Single swaps in a minibinder against a Rieske (2Fe-2S) protein

Target, a Rieske (2Fe-2S) protein from Actinomycetota, or possibly one domain of it: MRVSIGSLDDVPADHCVAVADGAAVAVRVDDGVVAFPNRCLHVGGALAGGRVWDGGLTCPNHFWRYRLSDGSHLGGSGSLPSYPTEVTATGEVYVELPDPQRQLSMRERLLAHAREWERGGRG

Starting design, a 69-residue minibinder: QPSLQGHLEFMDWAQKELVRDDPEARREFNRFAARFQEIAAEPDPERKMARLRAFNRDFLAFVDRVRAR

Co-folded model of the target and the binder:
């Protein structure tokens, strides 16, 4: 799902901000943007407002630190997935987020399939 | 014991870069460093965590204040 998060000029470089209705955080790196889930690997607290220094993002809750270039946890194991980003020629920023409908449960998928069979299953 | 590696890295950066050319900020950082050593030596895990939460809040505000100068 491609989501507009506004102008590059409004994305800070010294801390991350919540974007996409709190689903992600974004920070400006050079002429681009790095985006992660708004959830720390430690205990799941929000990353928004995390401070950025020396190429890493420090979670504001317990100071777990993540490398901006690949999301790796610098104090241990694990990593944040990076969301793809695009900056347009006019400076608008987009983030590619998981599609909520692609997260349907196995049960929901099975129910949708069963409804197709009830309609005769023929095209 | 909770890992303090993130604190050590953040404070090392602050000492070397954030406050490098700001004597007043360096003095305030030294007070945070002394406070952190006391917290790290706290034997009670619940009290240590409570003191760390307060430390984290105050240290982040300190970083913001120095950066705003």
């Amino acid at each position: 799902m491609r989501v507009s998060i506004g102008s590059l000029d409004d994305v800070p470089a010294d801390h991350c901000v919540a974007v996409a209705d709190g689903a992600a955080v974004a920070v400006r790196v050079d002429d681009g943007v790095v985006a992660f889930p708004n959830r720390c690997l430690h205990v799941g607290g929000a990353l928004a407002g995390g401070r950025v220094w020396d190429g890493g993002l420090t979670c504001p809750n317990h100071f777990w630190r993540y490398r901006l270039s690949d999301g790796s946890h610098l104090g241990g194991s694990g990593s944040l997935p990076s969301y793809p980003t695009e900056v347009t020629a006019t400076g608008e920023v987009y983030v590619e987020l998981p599609d909520p409908q692609r997260q349907l449960s196995m049960r929901e998928r099975l129910l949708a399939h069963a409804r197709e069979w009830e309609r005769g299953g023929r095209g | 014991q909770p890992s303090l590696q993130g604190h050590l890295e953040f404070m090392d950066w602050a000492q070397k870069e954030l406050v490098r050319d700001d004597p007043e900020a360096r003095r305030e950082f030294n007070r945070f460093a002394a406070r952190f050593q006391e917290i790290a030596a706290e034997p009670d895990p619940e009290r240590k965590m409570a003191r760390l939460r307060a430390f984290n809040r105050d240290f982040l505000a300190f970083v913001d204040r120095v950066r705003a100068r």

The site on the target comprised strand residues Arg51, Val52, Trp53, Thr58, Phe63 and Arg65, and loop residues Asp14, Asp54, Pro60, Asn61 and His62. The binder faced it with His7, Phe10 and Trp13 from helix 1, and Asn56, Phe59, Leu60, Asp64 and Arg67 from helix 3. All structures and binding changes here are a computational model's predictions, not experimental observations. Each swap was made on, and compared with, the best design so far, called the reference.

Round 1 tried D64S in helix 3, where the binder's Asp64 formed a salt bridge with target Arg51. Relative to the reference, the swap was predicted to be very detrimental to binding. The variant could not be placed reliably on the target. Serine is short and uncharged, so losing the pairing with Arg51 was the likely cause.

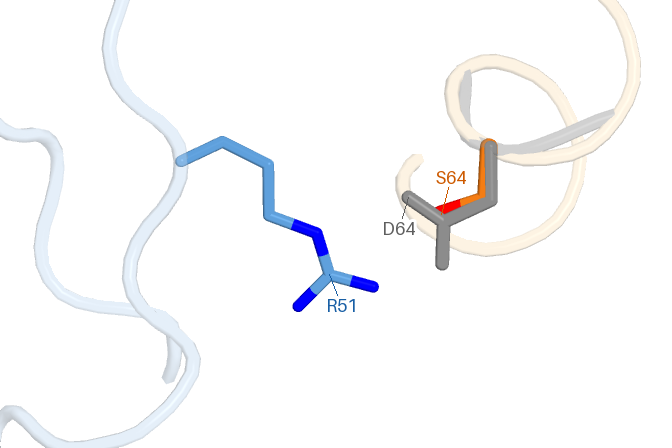
D64S overlaid on the earlier pose near target Arg51, with the old side chain gray, the new one orange and the target's residues blue. Throughout, dashed lines are the polar contacts of just the one model drawn; the description keeps to bonds found in a majority of the models.

Round 2 tried N56L, also in helix 3. The binder's Asn56 hydrogen-bonded to the backbone of target Asn61 and lay against target Phe63. The computed result was a large regression from the reference. No dependable binding position emerged, perhaps because a leucine side chain cannot hydrogen-bond to that backbone.

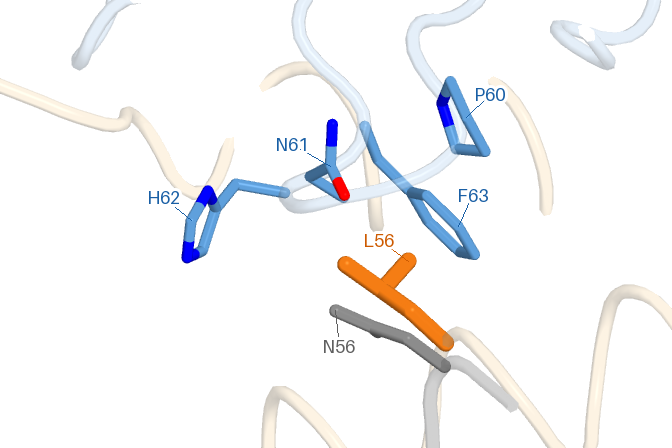
N56L overlaid on the earlier pose, with target Pro60, Asn61, His62 and Phe63.

Round 3 tried L60M, at a helix 3 leucine that rested on target Arg51, Pro60 and Phe63. With L60M in place, the binder outperformed the reference in the model. Met60 kept the same partners, and the binder's Arg67, already hydrogen-bonded to the backbone of target Asp14 and Val52, now also packed against Asp14. The flexible, unbranched methionine may have let the helix settle more comfortably. L60M was carried forward.

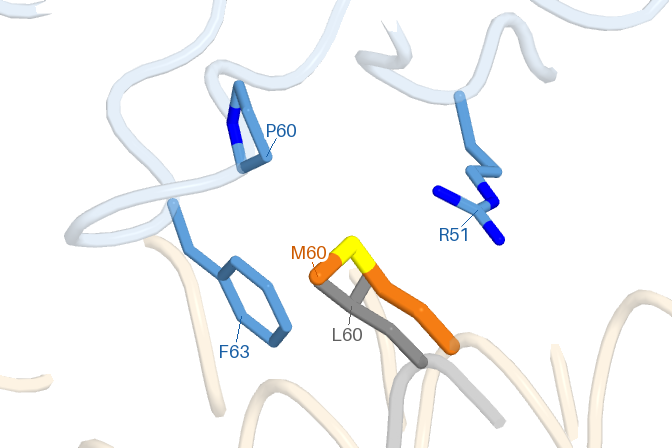
L60M among target Arg51, Pro60 and Phe63.

Round 4 tried W13M in helix 1, where the binder's Trp13 leaned on target Trp53. Compared with the reference, the variant showed a large loss of predicted affinity. Its placement on the target was uncertain. Methionine is hydrophobic but has no broad, flat face, which the contact with Trp53 probably needed.

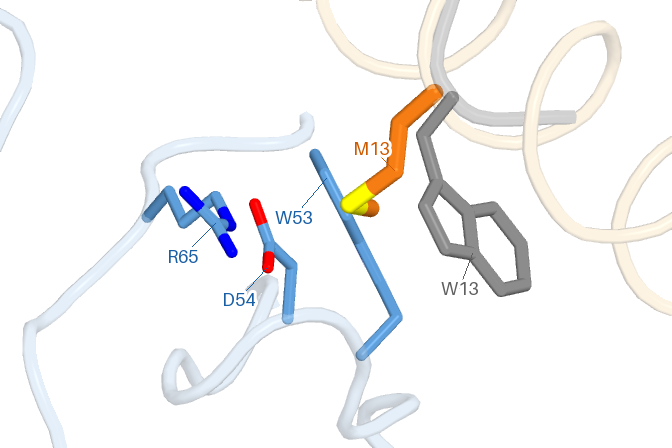
W13M overlaid on the earlier pose, with target Trp53, Asp54 and Arg65.

Round 5 tried W13Y, replacing the same tryptophan beside target Trp53. The predicted verdict for binding was impairment. Tyr13 still touched Trp53 and also reached target Asp54, while the binder's Arg67 lost its packing against target Asp14. A smaller aromatic ring seemed to replace the indole only in part, consistent with a milder loss than methionine gave.

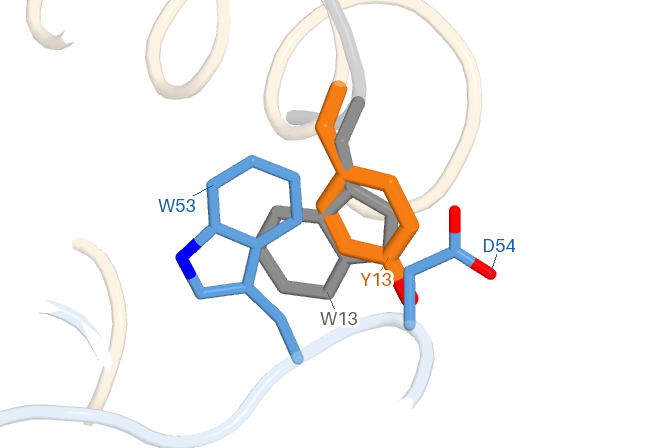
W13Y beside target Trp53 and Asp54.

Round 6 tried N56M, returning to the asparagine that bonded to the backbone of target Asn61 and touched Phe63. The model rated the swap as strongly harmful to binding relative to the reference. It found no trustworthy arrangement of the complex. As with leucine, added hydrophobic surface apparently could not stand in for the hydrogen bond.

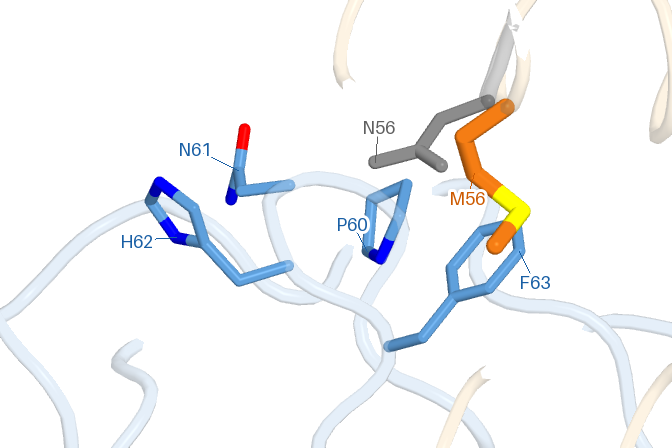
N56M overlaid on the earlier pose, with target residues Pro60 through Phe63.

Round 7 tried N56Q, lengthening by one carbon the amide side chain that met target Asn61 and Phe63. The entry for predicted binding was a steep regression from the reference. The pose was too uncertain to read contacts from. Glutamine can donate a hydrogen bond, so the result suggested that the donor's exact placement also mattered.

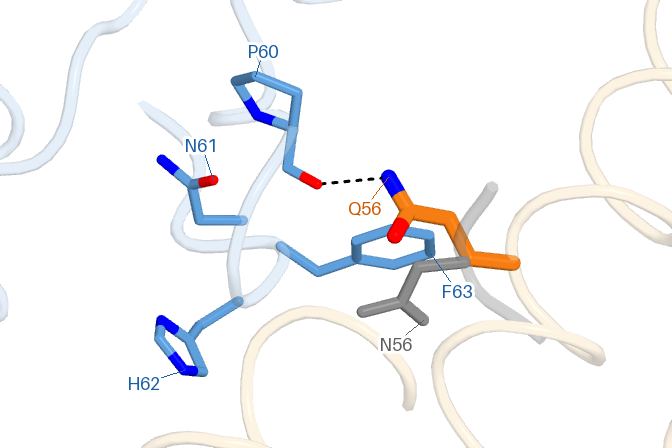
N56Q next to target Pro60, Asn61, His62 and Phe63.

Round 8 tried N56E, putting an acid where the asparagine engaged the target's Asn61 backbone and Phe63 ring. With this swap, the binder was computed to underperform the reference by a wide margin. No reliable complex was obtained. A carboxylate has no hydrogen to donate and would be a poor partner if, as seemed likely, the target offered a backbone carbonyl here.

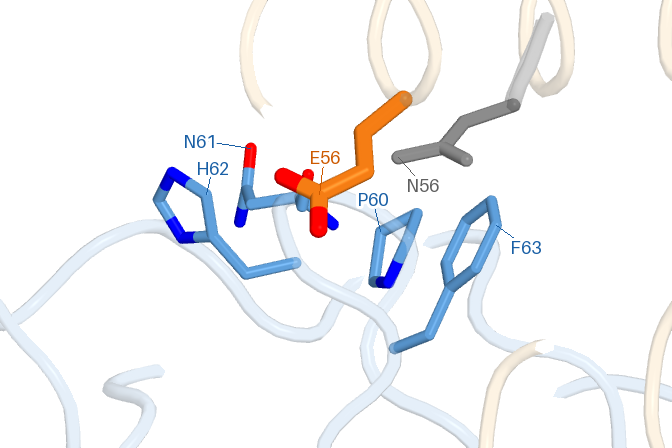
N56E with target residues Pro60 through Phe63.

Round 9 tried S3E in helix 1, at a serine with no consistent contact with the target. In comparison with the reference, the binder carrying S3E showed a gain in predicted affinity. Glu3 made no lasting contact either, so the contacts did not explain the gain. Glutamate near a helix's N-terminus can stabilize it, though that remained a guess here. S3E joined L60M in the reference.

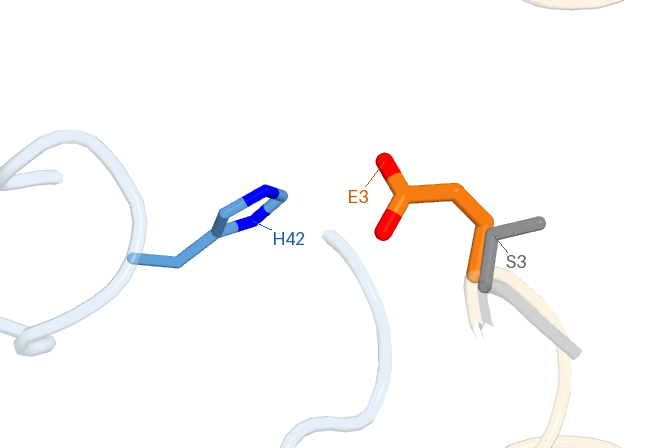
S3E shown with target His42.

Round 10 tried H7L, at the helix 1 histidine that sat against target Phe63. The model's verdict was severe impairment of binding. The variant had no well-defined position on the target. The flat ring or the polarity of histidine may have suited this spot in a way that branched, nonpolar leucine did not.

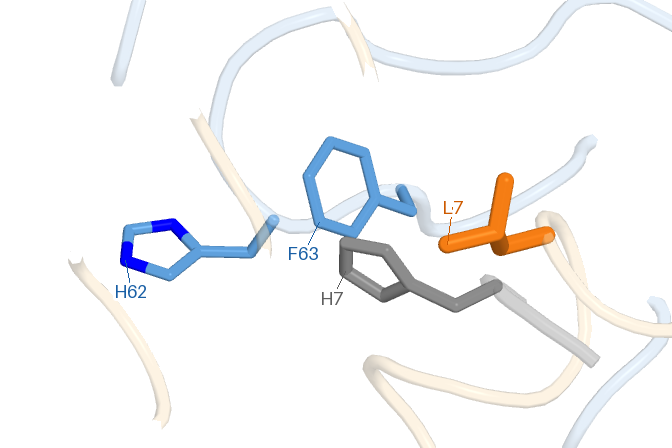
H7L near target His62 and Phe63.

Round 11 tried M60W, at the methionine lying against target Arg51, Pro60 and Phe63. Relative to the reference, M60W was expected to be highly detrimental to binding. The model could not settle on a pose. The rigid indole was probably too bulky for a space that accepted leucine and methionine.

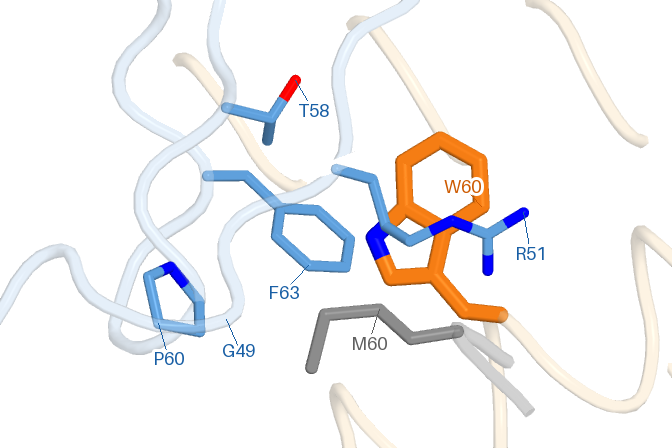
M60W among target Gly49, Arg51, Thr58, Pro60 and Phe63.

Round 12 repeated N56L, now alongside S3E and L60M, with Asn56 still bonded to the backbone of target Asn61 and touching Phe63. The computed outcome was a major regression from the reference. Again no credible pose appeared, suggesting that the swaps gained since had not made the hydrogen bond dispensable.

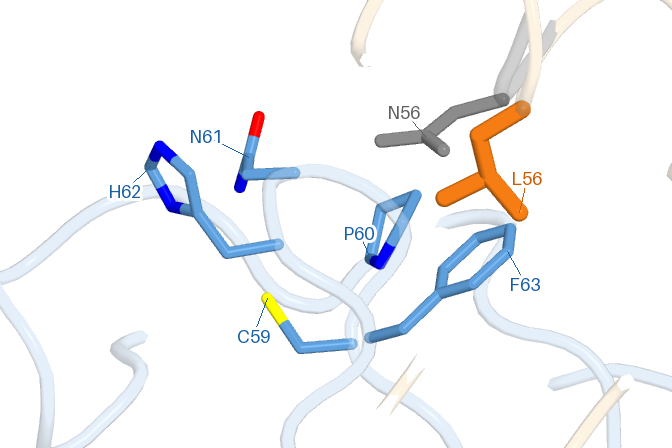
N56L overlaid on the earlier pose, with target residues Cys59 through Phe63.

Round 13 tried H7R, exchanging the histidine on target Phe63 for a long, positively charged side chain. With H7R in place, the binder fell far short of the reference in predicted binding. Arg7 still touched Phe63, and the binder's Pro2 picked up contacts with target Trp64, His73 and Gly75. These contacts did not account for the loss, although together with H7L the result hinted at a preference for histidine's compact ring.

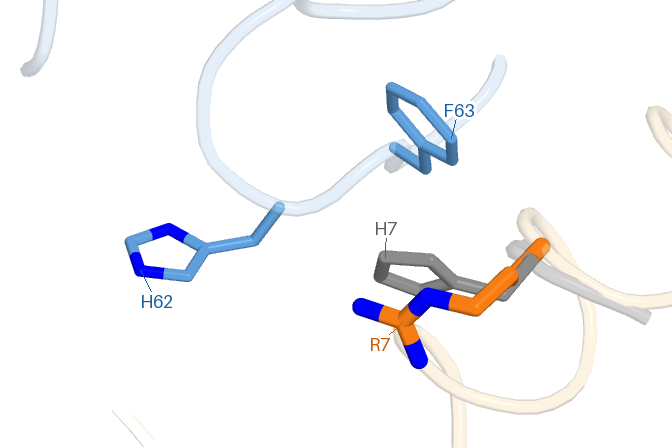
H7R near target His62 and Phe63.

Round 14 tried M60A, trimming to a methyl group the side chain that covered target Arg51, Pro60 and Phe63. Against the reference, the variant showed a large drop in modelled affinity. It could not be positioned with any certainty. Alanine probably left a gap, and with the tryptophan result this pointed to a need for a medium-sized hydrophobic residue.

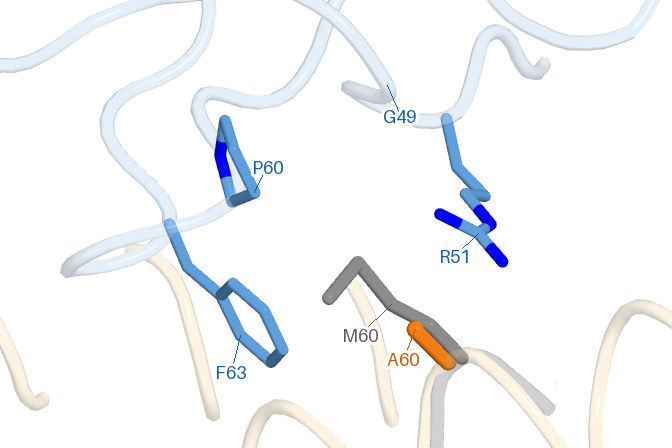
M60A with target Gly49, Arg51, Pro60 and Phe63.

Round 15 tried N56R, at the asparagine that held the target's Asn61 backbone and rested on Phe63. The predicted verdict for binding was improvement. Arg56 kept the backbone hydrogen bond and packed along target Asn61, His62 and Phe63, while the binder's Phe59 lost its contact with Phe63. Arginine probably combined a well-placed donor with a long chain able to lie along the loop, a pairing that leucine, methionine, glutamine and glutamate had not achieved. N56R was carried forward.

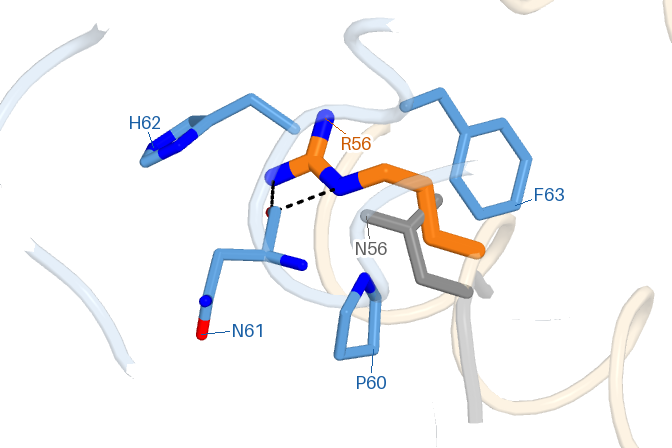
N56R beside target Pro60, Asn61, His62 and Phe63.

Round 16 tried R56E, reversing the charge of the residue that now bonded to the backbone of target Asn61 and lay along Asn61, His62 and Phe63. The swap was predicted to be very damaging to binding relative to the reference. Glu56 touched His62 and Phe63 but lost both the hydrogen bond and the packing with Asn61. The binder's Phe59 regained target Phe63, and its Arg67 came close to the like-charged target Arg51. The missing donor was the likeliest cause, as with N56E, and repulsion between the arginines may have added to it.

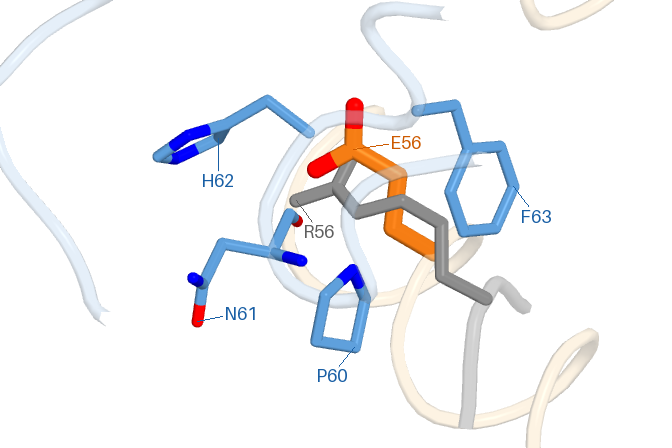
R56E with target residues Pro60 through Phe63.

The best design overall was S3E+N56R+L60M, which was predicted to bind far better than the starting design and had a confidently modelled interface.

Its sequence: QPELQGHLEFMDWAQKELVRDDPEARREFNRFAARFQEIAAEPDPERKMARLRAFRRDFMAFVDRVRAR

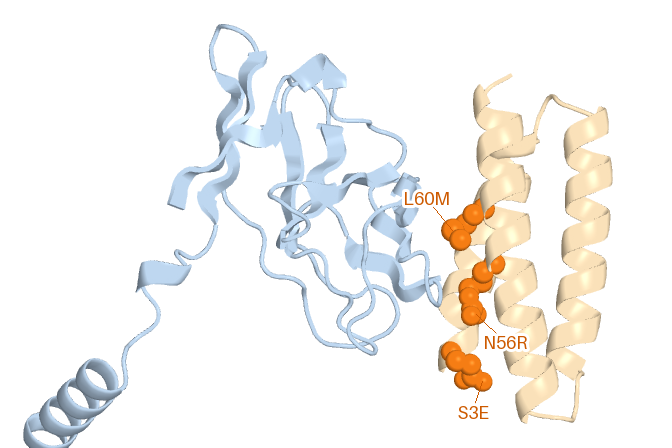
The whole final complex, with the target pale blue, the binder pale orange and the side chains of S3E+N56R+L60M as orange spheres.

Taken together, the predictions favored a binder that covered the target's Phe63 and Trp53 and secured polar contacts nearby. On helix 1, that meant His7 against Phe63, the large aromatic Trp13 against Trp53, and Phe10 across target Trp53, Thr58 and Phe63. Glutamate was preferred to serine at binder position 3, for reasons the contacts did not reveal. On helix 3, position 56 called for a donor able to reach the backbone of target Asn61, with arginine ahead of asparagine. Position 60 called for a medium hydrophobic side chain, with methionine ahead of leucine. The binder's Asp64 supplied a negative charge for target Arg51, and its Arg67 bonded to the backbone of target Asp14 and Val52. Phe10 and Arg67 were never varied, so their roles rested on modelled contacts alone.

The predictions argued against leucine, methionine, glutamine or glutamate at binder position 56, a very small or very bulky residue at 60, leucine or arginine at 7, methionine or, less severely, tyrosine at 13, and trading the acid at 64 for serine.